This site asks a binder to manage grease and charge together. On the target, a glycosyl hydrolase family 65 protein from Bartonella raoultii, a small hydrophobic patch lies across neighbouring strands, surrounded by lysines and acidic side chains. Covering that patch means also accommodating polar groups that would otherwise face water.

Target sequence: TGSAGWFYRAATQAILGINRQDDQLFLDPHLPSFWHECEVKMRFHDAVYTIKMKWGTENVLHVDGKKYAEIHTRIPLQKIGKHEIICILKSSKQKK

Starting antibody Fv: VH: QVQLVQSGSELKKPGASVKVSCKASGYTFTDYFMHWVRQAPGQGLEWMGWIFADSGTTTYADDFKGRFVFSLDTSVSTAYLQISSLKAEDTAVYYCARDGLSGEEIDYWGQGTLVTVSS VL: DIVMTQSPLSLPVTPGEPASISCKSSQSLLQENNKREFLAWYLQKPGQSPQLLIYWVSKRASGVPDRFSGSGSGTDFTLKISRVEAEDVGVYYCKQSWDHGAFGQGTKLEIK

In silico complex, binder last:
């Protein structure tokens, strides 16, 4: 992963509202209306985070088996292991 | 109207396998997590884990890592529980249950599937 | 893992009288970011699947009579039935949903 790879991934994460600061992940999720879903892989030290986002019925956030009451929140990051974040954004309209 | 309809009871011998189905209707299947819950005869409820119906991402309770496998067929809105190398202690009613939106609670349950393991 | 401990495990009650069930968790169920506590109560009537009664400690699920109430915080939670009716017979379970999931052992409520 060179500079270009990091730059591309950082820009994509910022657009999606997935921003890392130190050992915290700030979530203000956005998904373009023409995407049904997306998946982002993010490295943090020796950890790999797989962040899955999609449109759905209601807002949902799950992190490693922990259910969060709100999707606009901060997630503490672990430095090792494989981690899963599932984020569903409430759709106010049906997909095309 | 949300419904979870499970497959019928099973009688198995030790060492066999069983696959319980849970067909969902009345909601967007892939937007929800599905729980599996075990209840041995005369005993309480045991949370086995859950599966995200869109991606198949699973979480298993520690006691259920191994012989218990959750899976999906999203084309027919169906979740499955497969139990391999059945033991007599696996005799129980197995429930599927939808994870609700508010409060992260289970809001709809299947009718349960009795799996009996005896020689 | 979070362990949920209920008491009592058996609760005989005279109809019309109140009932109270305790549930203790081995760890706090408070999600600091939003101050929600992930504790729910379920009732399993004889021969039926469980049904949700209370979530977020004190919020009644749709269709649940107001004689059911939940309270508590941190690691100590209580379900109360102000006036027990015959239809309330069954096994009551507390459940945490903060980290994975876990049920308490159950409290069997019976009419004496």
């Amino acid at each position: 992963t060179g500079s270009a790879g990091w730059f591309y991934r950082a820009a994509t994460q910022a657009i999606l509202g997935i921003n890392r600061q130190d050992d915290q992940l700030f979530l203000d999720p956005h998904l373009p209306s023409f995407w049904h879903e997306c998946e982002v892989k993010m490295r943090f030290h020796d950890a790999v985070y797989t962040i899955k986002m999609k449109w759905g019925t209601e807002n949902v956030l799950h992190v490693d088996g922990k259910k969060y009451a709100e999707i606009h929140t901060r997630i503490p990051l672990q430095k090792i292991g494989k981690h899963e974040i599932i984020c569903i954004l409430k759709s106010s309209k049906q997909k095309k | 109207q949300v419904q979870l309809v499970q497959s019928g009871s099973e009688l198995k011998k030790p060492g066999a396998s069983v696959k319980v189905s849970c067909k969902a209707s009345g909601y967007t299947f892939t937007d929800y997590f599905m729980h599996w819950v075990r209840q041995a005869p005369g005993q309480g409820l045991e949370w086995m884990g859950w599966i995200f119906a869109d991606s198949g991402t699973t979480t298993y309770a520690d006691d259920f890592k191994g012989r218990f496998v959750f899976s999906l067929d999203t084309s027919v809105s169906t979740a499955y529980l497969q139990i391999s190398s059945l033991k007599a202690e696996d005799t129980a009613v197995y429930y599927c249950a939808r994870d609700g939106l508010s409060g992260e609670e289970i809001d709809y349950w299947g009718q349960g599937t009795l799996v009996t393991v005896s020689s | 893992d979070i362990v949920m401990t209920q008491s009592p495990l058996s609760l005989p009650v005279t109809p019309g009288e109140p009932a109270s069930i305790s549930c203790k968790s081995s760890q706090s169920l408070l999600q600091e970011n939003n101050k929600r506590e992930f504790l729910a109560w379920y009732l399993q009537k004889p021969g039926q699947s469980p049904q949700l009664l209370i979530y977020w400690v004190s919020k009644r699920a749709s269709g649940v009579p107001d004689r059911f109430s939940g309270s508590g915080s941190g690691t100590d939670f209580t379900l109360k039935i102000s006036r027990v009716e015959a239809e309330d017979v069954g096994v009551y379970y507390c459940k945490q949903s903060w980290d994975h999931g876990a049920f308490g052992q159950g409290t069997k409520l019976e009419i004496k």

Residues are numbered sequentially along each chain, not by an antibody scheme. Binder residues are marked heavy or light, and the rest belong to the target. All structures and binding outcomes here are computer predictions, not measurements. Each variant is built on, and compared with, the best design so far, called the working design.

## Heavy F52Y

Introduced into this binder, heavy F52Y has essentially no effect on predicted binding. Heavy Phe52, in CDR-H2, rests against the target's Ile86 and Ile88, and tyrosine does the same. The shared ring seems to do the work, with room for a hydroxyl. The starting sequence remains the working design.

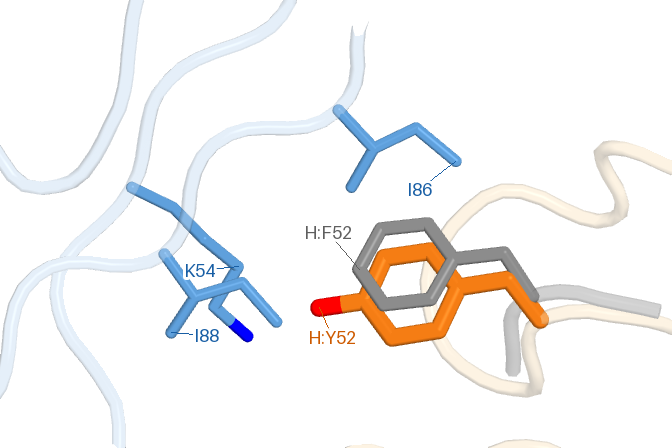
Heavy F52Y is shown with the old side chain gray, the new one orange, and target Lys54, Ile86 and Ile88 blue. Throughout, dashed lines are the polar contacts of just the one model drawn; the text goes by what most predictions agree on, which may be fewer bonds.

## Heavy F52T

In the model, heavy F52T renders the binder far less sticky, and no reliable pose emerges. Threonine is probably too short to cover the isoleucines that both aromatic rings reach. Heavy Phe52 stays.

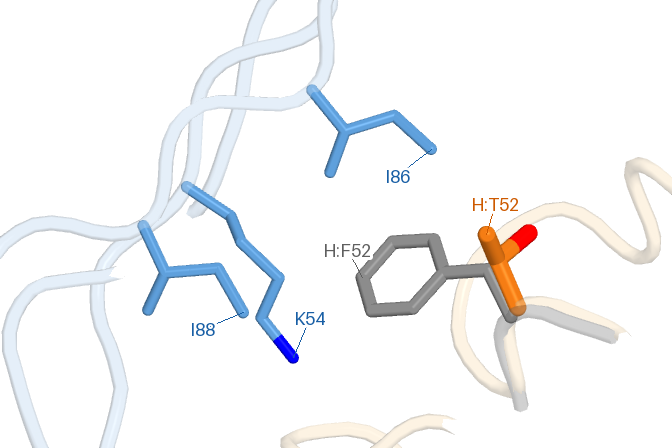
Heavy F52T is overlaid on the earlier pose, near target Lys54, Ile86 and Ile88.

## Heavy T57Y

In silico, the heavy T57Y variant's affinity is on par with the working design's. This CDR-H2 position gives up a hydrogen bond to Lys52 but still lies against Glu84 and Ile86. Either that bond matters little or the larger ring compensates. The change is not kept.

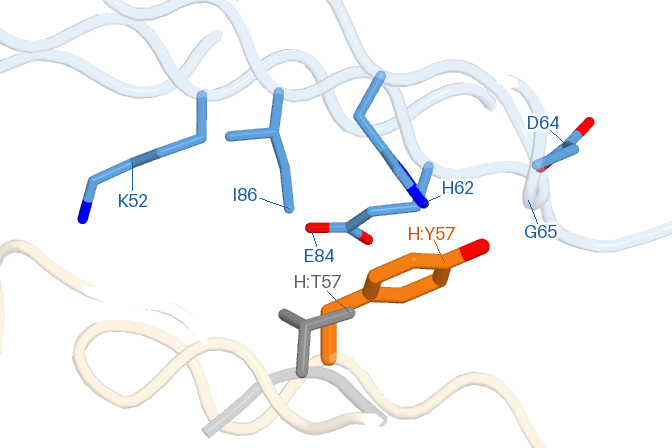
Heavy T57Y appears with target residues including Lys52, Glu84 and Ile86.

## Light F38W

Light F38W raises a flag for a large predicted affinity loss. Light Phe38, in CDR-L1, sits against Lys67 and Ala69, whereas the tryptophan variant cannot be placed with confidence. A double ring may be too bulky here, so phenylalanine stays.

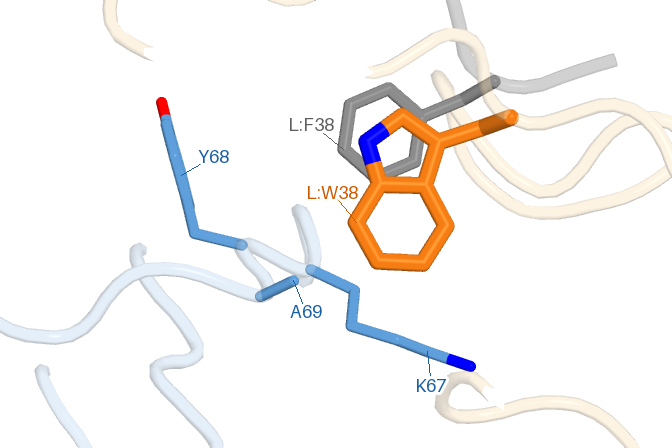
Light F38W is drawn beside target Lys67, Tyr68 and Ala69.

## Heavy D99K

Modelled with the target, the heavy D99K variant is seemingly a much weaker binder. Heavy Asp99, in CDR-H3, forms a salt bridge with Lys67. Lysine would remove that pairing and bring two positive charges together, which may explain why no dependable pose results. Aspartate stays.

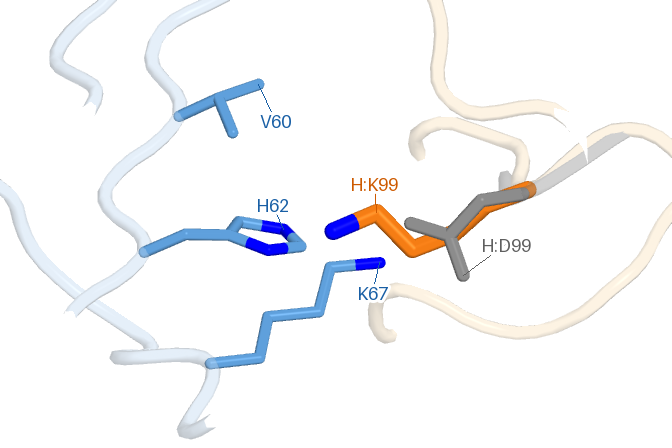
Heavy D99K is overlaid on the earlier pose, near target Val60, His62 and Lys67.

## Heavy D31F

Think of heavy D31F as neutral for predicted binding. Heavy Asp31, in CDR-H1, forms a salt bridge with Lys54, touches Gly56 and hydrogen-bonds to Thr57. With phenylalanine the binder shifts, and the ring lies against Glu37, Lys52 and Lys54. New packing may offset the lost polar contacts. The change is set aside.

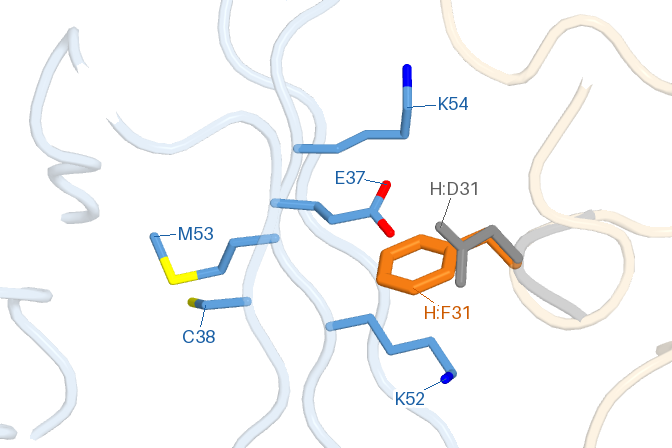
Heavy D31F is shown with the old binder laid onto the new pose, near target Glu37, Lys52 and Lys54.

## Light R36K

Light R36K leaves predicted binding about where it is. Both side chains touch Ala69 from CDR-L1, and both are long and positively charged, so arginine's guanidinium group appears to offer nothing special. The working design is unchanged.

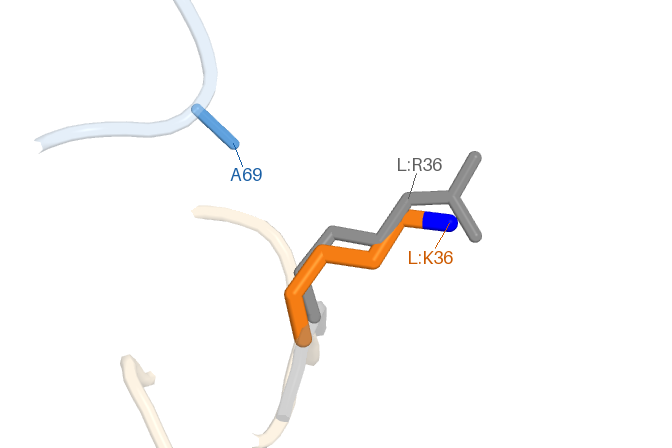
Light R36K is drawn next to target Ala69.

## Heavy D99W

Heavy D99W makes the modelled binder far less sticky, with no trustworthy pose. Tryptophan is uncharged, so repulsion cannot explain both substitutions at this position. Each removes the salt bridge to Lys67 and adds bulk, and either effect could be responsible. Heavy Asp99 stays.

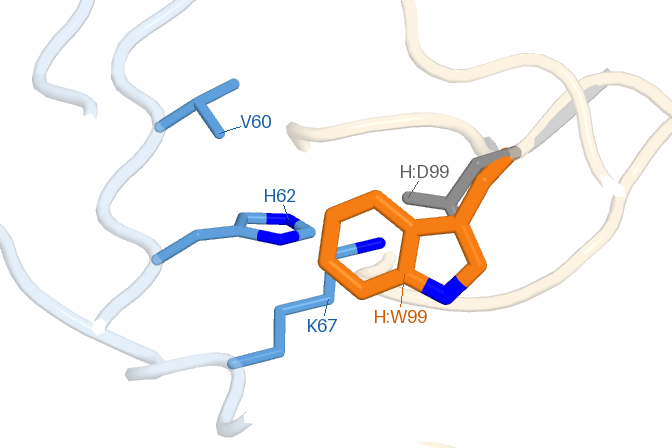
Heavy D99W is overlaid on the earlier pose, beside target Val60, His62 and Lys67.

## Heavy D31S

The heavy D31S variant's computed affinity roughly matches the working design's. Serine only grazes Lys54, losing aspartate's salt bridge and hydrogen bonds, while light Asp99 gains a salt bridge to Lys66. As with phenylalanine, the interface seems able to rebalance. The change is not adopted.

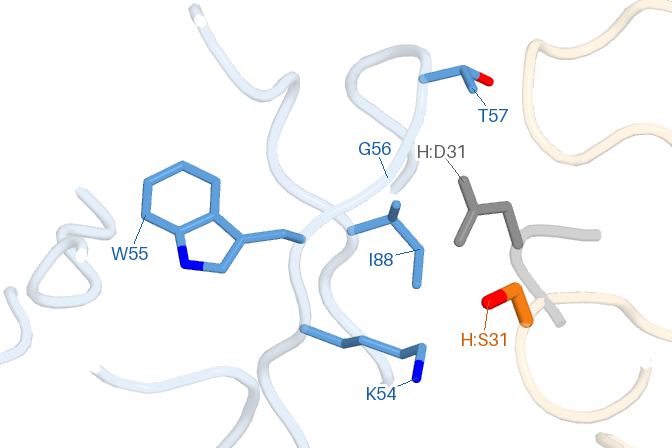
Heavy D31S appears with target residues including Lys54, Gly56 and Thr57.

## Light H100S

The model flags light H100S as a likely affinity loss. This CDR-L3 position hydrogen-bonds to Gly65, backbone to backbone, and serine preserves the bond. Heavy Ser55 loses touch with Lys52, but the contacts offer no clear explanation. Histidine stays.

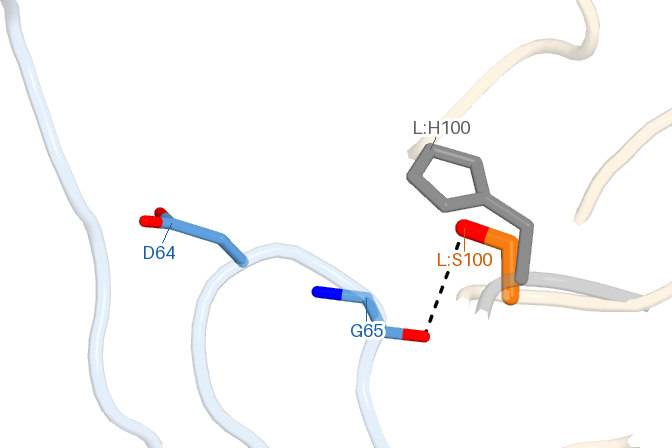
Light H100S is drawn beside target Asp64 and Gly65.

## Heavy F33T

In the modelled complex, the heavy F33T variant looks like a much weaker binder. Heavy Phe33, in CDR-H1, lies against His62 and Ile86, and the threonine variant finds no convincing pose. A small polar side chain probably cannot replace that broad ring, which is retained.

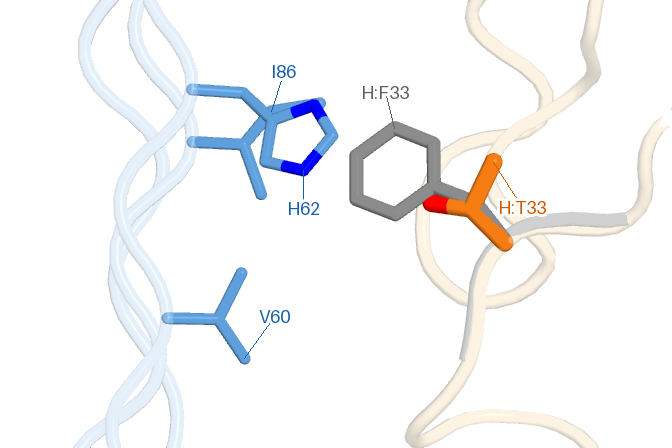
Heavy F33T is overlaid on the earlier pose, near target Val60, His62 and Ile86.

## Heavy F52P

Think of heavy F52P as a major downgrade to predicted binding, leaving the pose uncertain. Like threonine, proline lacks the aromatic surface that covers Ile86 and Ile88, and it may also distort the loop. Heavy Phe52 is retained.

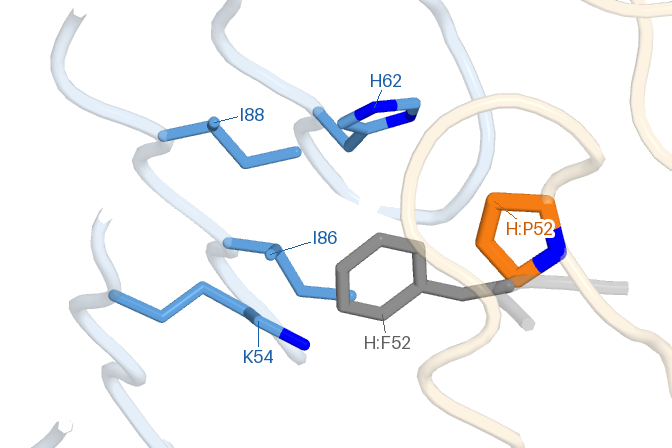
Heavy F52P appears with target Lys54, His62, Ile86 and Ile88.

## Heavy E104Q

Introduced into this binder, heavy E104Q improves predicted binding. Both glutamate and glutamine merely brush Lys67 from CDR-H3, so direct contacts do not explain the gain. Elsewhere, light Asn34 acquires hydrogen bonds to the backbone of Lys67 and Ala69, and light Phe38 reaches Tyr68, while a few other contacts lapse.

Removing a charge that lacks a close partner may lower the cost of shedding water. This variant becomes the working design.

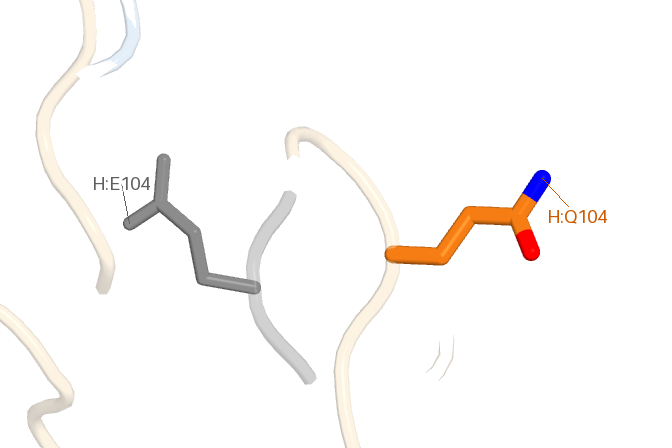
Heavy E104Q is shown with the old binder laid onto the new pose and no target residue near enough to draw.

## Heavy F33L

In the model, heavy F33L renders the binder far less sticky. Leucine scarcely reaches His62 and loses Ile86. Nearby, heavy Trp50, Phe52 and Thr57 each lose a contact too. Hydrophobicity alone seems insufficient, and the flat ring may help seat its neighbours. Phenylalanine stays.

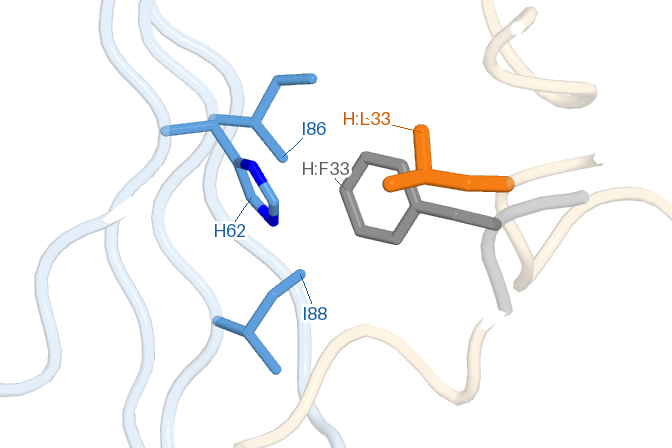
Heavy F33L is drawn with target His62, Ile86 and Ile88.

## Heavy D31Q

In silico, the heavy D31Q variant's affinity declines relative to the working design's. The Lys54 salt bridge gives way to faint contact with Lys54 and Lys95. That loss is an incomplete explanation, since serine and phenylalanine are tolerated, although both were tried before heavy E104Q. Here no new contacts appear to compensate. Aspartate stays.

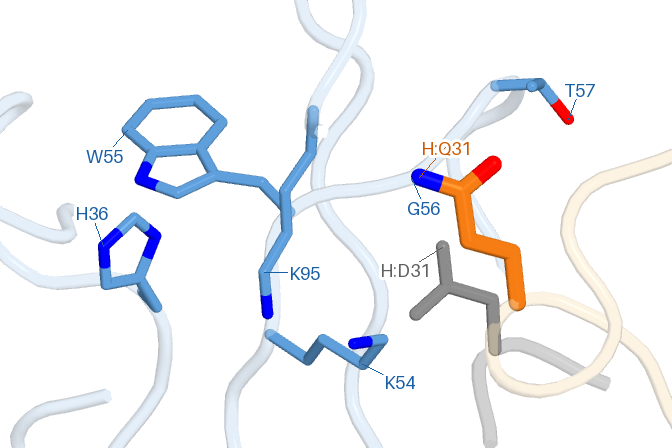
Heavy D31Q appears with target residues including Lys54, Thr57 and Lys95.

## Light N34G

Light N34G is flagged as a likely affinity gain. Light Asn34, in CDR-L1, hydrogen-bonds to the backbone of Lys67 and Ala69 and touches Tyr68, while glycine hardly meets Ala69. However, light Gln31 now picks up the Lys67 bond and the Tyr68 contact, and heavy Gln104 bonds to the backbone of Asn59.

Glycine's small size and flexibility may let the surrounding residues settle better. The change joins heavy E104Q in the working design.

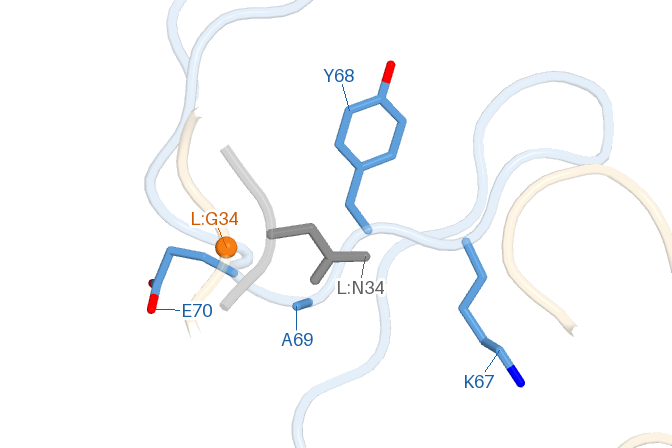
Light N34G is drawn beside target Lys67, Tyr68, Ala69 and Glu70.

## Light H100Y

Modelled with the target, the light H100Y variant is seemingly a much weaker binder. Tyrosine keeps both the backbone bond and the packing at Gly65, yet heavy Thr30, Trp50 and Phe52 lose contacts with Lys54, His62 and Ile88, respectively. Since smaller serine also fares worse, histidine's particular size or polarity may help position the binder. It stays.

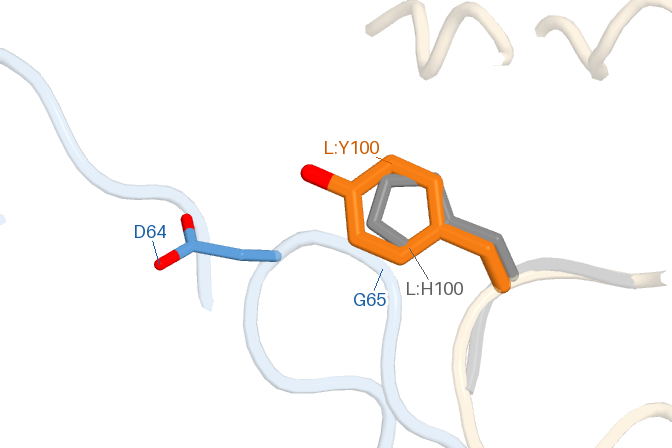
Light H100Y appears next to target Asp64 and Gly65.

## Heavy F33M

Think of heavy F33M as a steep downgrade to predicted binding, with no credible pose. In the working design, heavy Phe33 spans Val60, His62, Ile86 and Ile88. Flexible methionine, like leucine and threonine, apparently cannot stand in for a rigid aromatic face. The change is dropped.

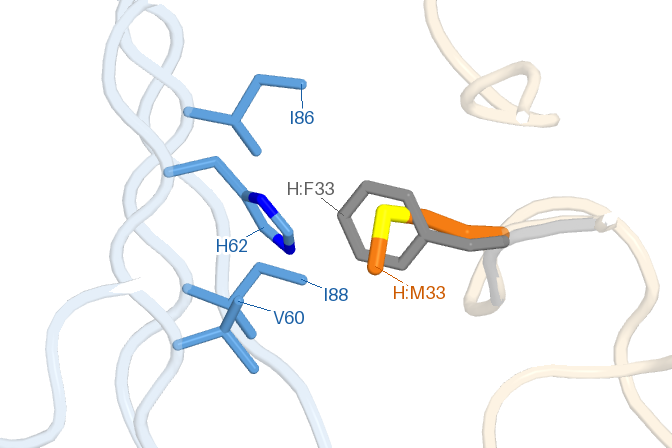
Heavy F33M is overlaid on the earlier pose, near target Val60, His62, Ile86 and Ile88.

## The resulting design

The best design overall carries heavy E104Q + light N34G. It is predicted to bind far better than the start, and its interface is modelled with confidence.

Final sequence: VH: QVQLVQSGSELKKPGASVKVSCKASGYTFTDYFMHWVRQAPGQGLEWMGWIFADSGTTTYADDFKGRFVFSLDTSVSTAYLQISSLKAEDTAVYYCARDGLSGQEIDYWGQGTLVTVSS VL: DIVMTQSPLSLPVTPGEPASISCKSSQSLLQENGKREFLAWYLQKPGQSPQLLIYWVSKRASGVPDRFSGSGSGTDFTLKISRVEAEDVGVYYCKQSWDHGAFGQGTKLEIK

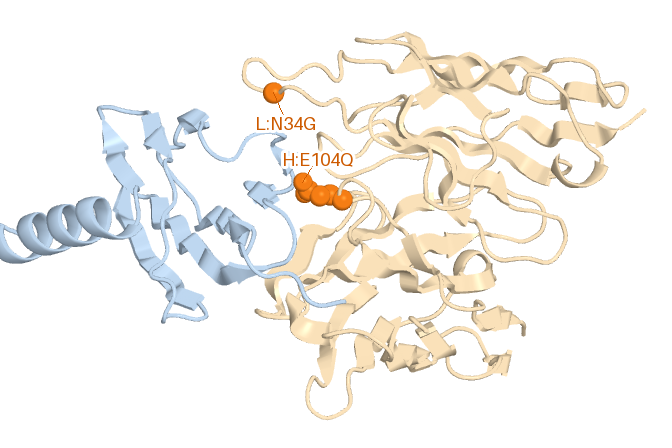
The whole final complex shows the target in pale blue, the binder in pale orange, and the changed side chains as orange spheres.

## What this target asks of a binder

The predictions favor aromatic cover over the target's Val60, His62, Ile86 and Ile88. That means phenylalanine at heavy 33 and phenylalanine or tyrosine at heavy 52, with heavy Trp50 alongside. Among the charged contacts, they favor aspartate at heavy 99, initially paired with Lys67, although that bridge is absent from the final model. Heavy Asp31 against Lys54 is more negotiable, as are heavy 57 and light 36.

Along the target's Gly65 to Ala69 stretch, light Gln31, Trp98 and His100 bond to the backbone, and light Phe38 supplies packing. Around these contacts, the predictions favor neutral glutamine at heavy 104 and glycine at light 34.

The changes they disfavor are non-aromatic residues at heavy 33 or 52, lysine or tryptophan at heavy 99, glutamine at heavy 31, tryptophan at light 38, and serine or tyrosine at light 100.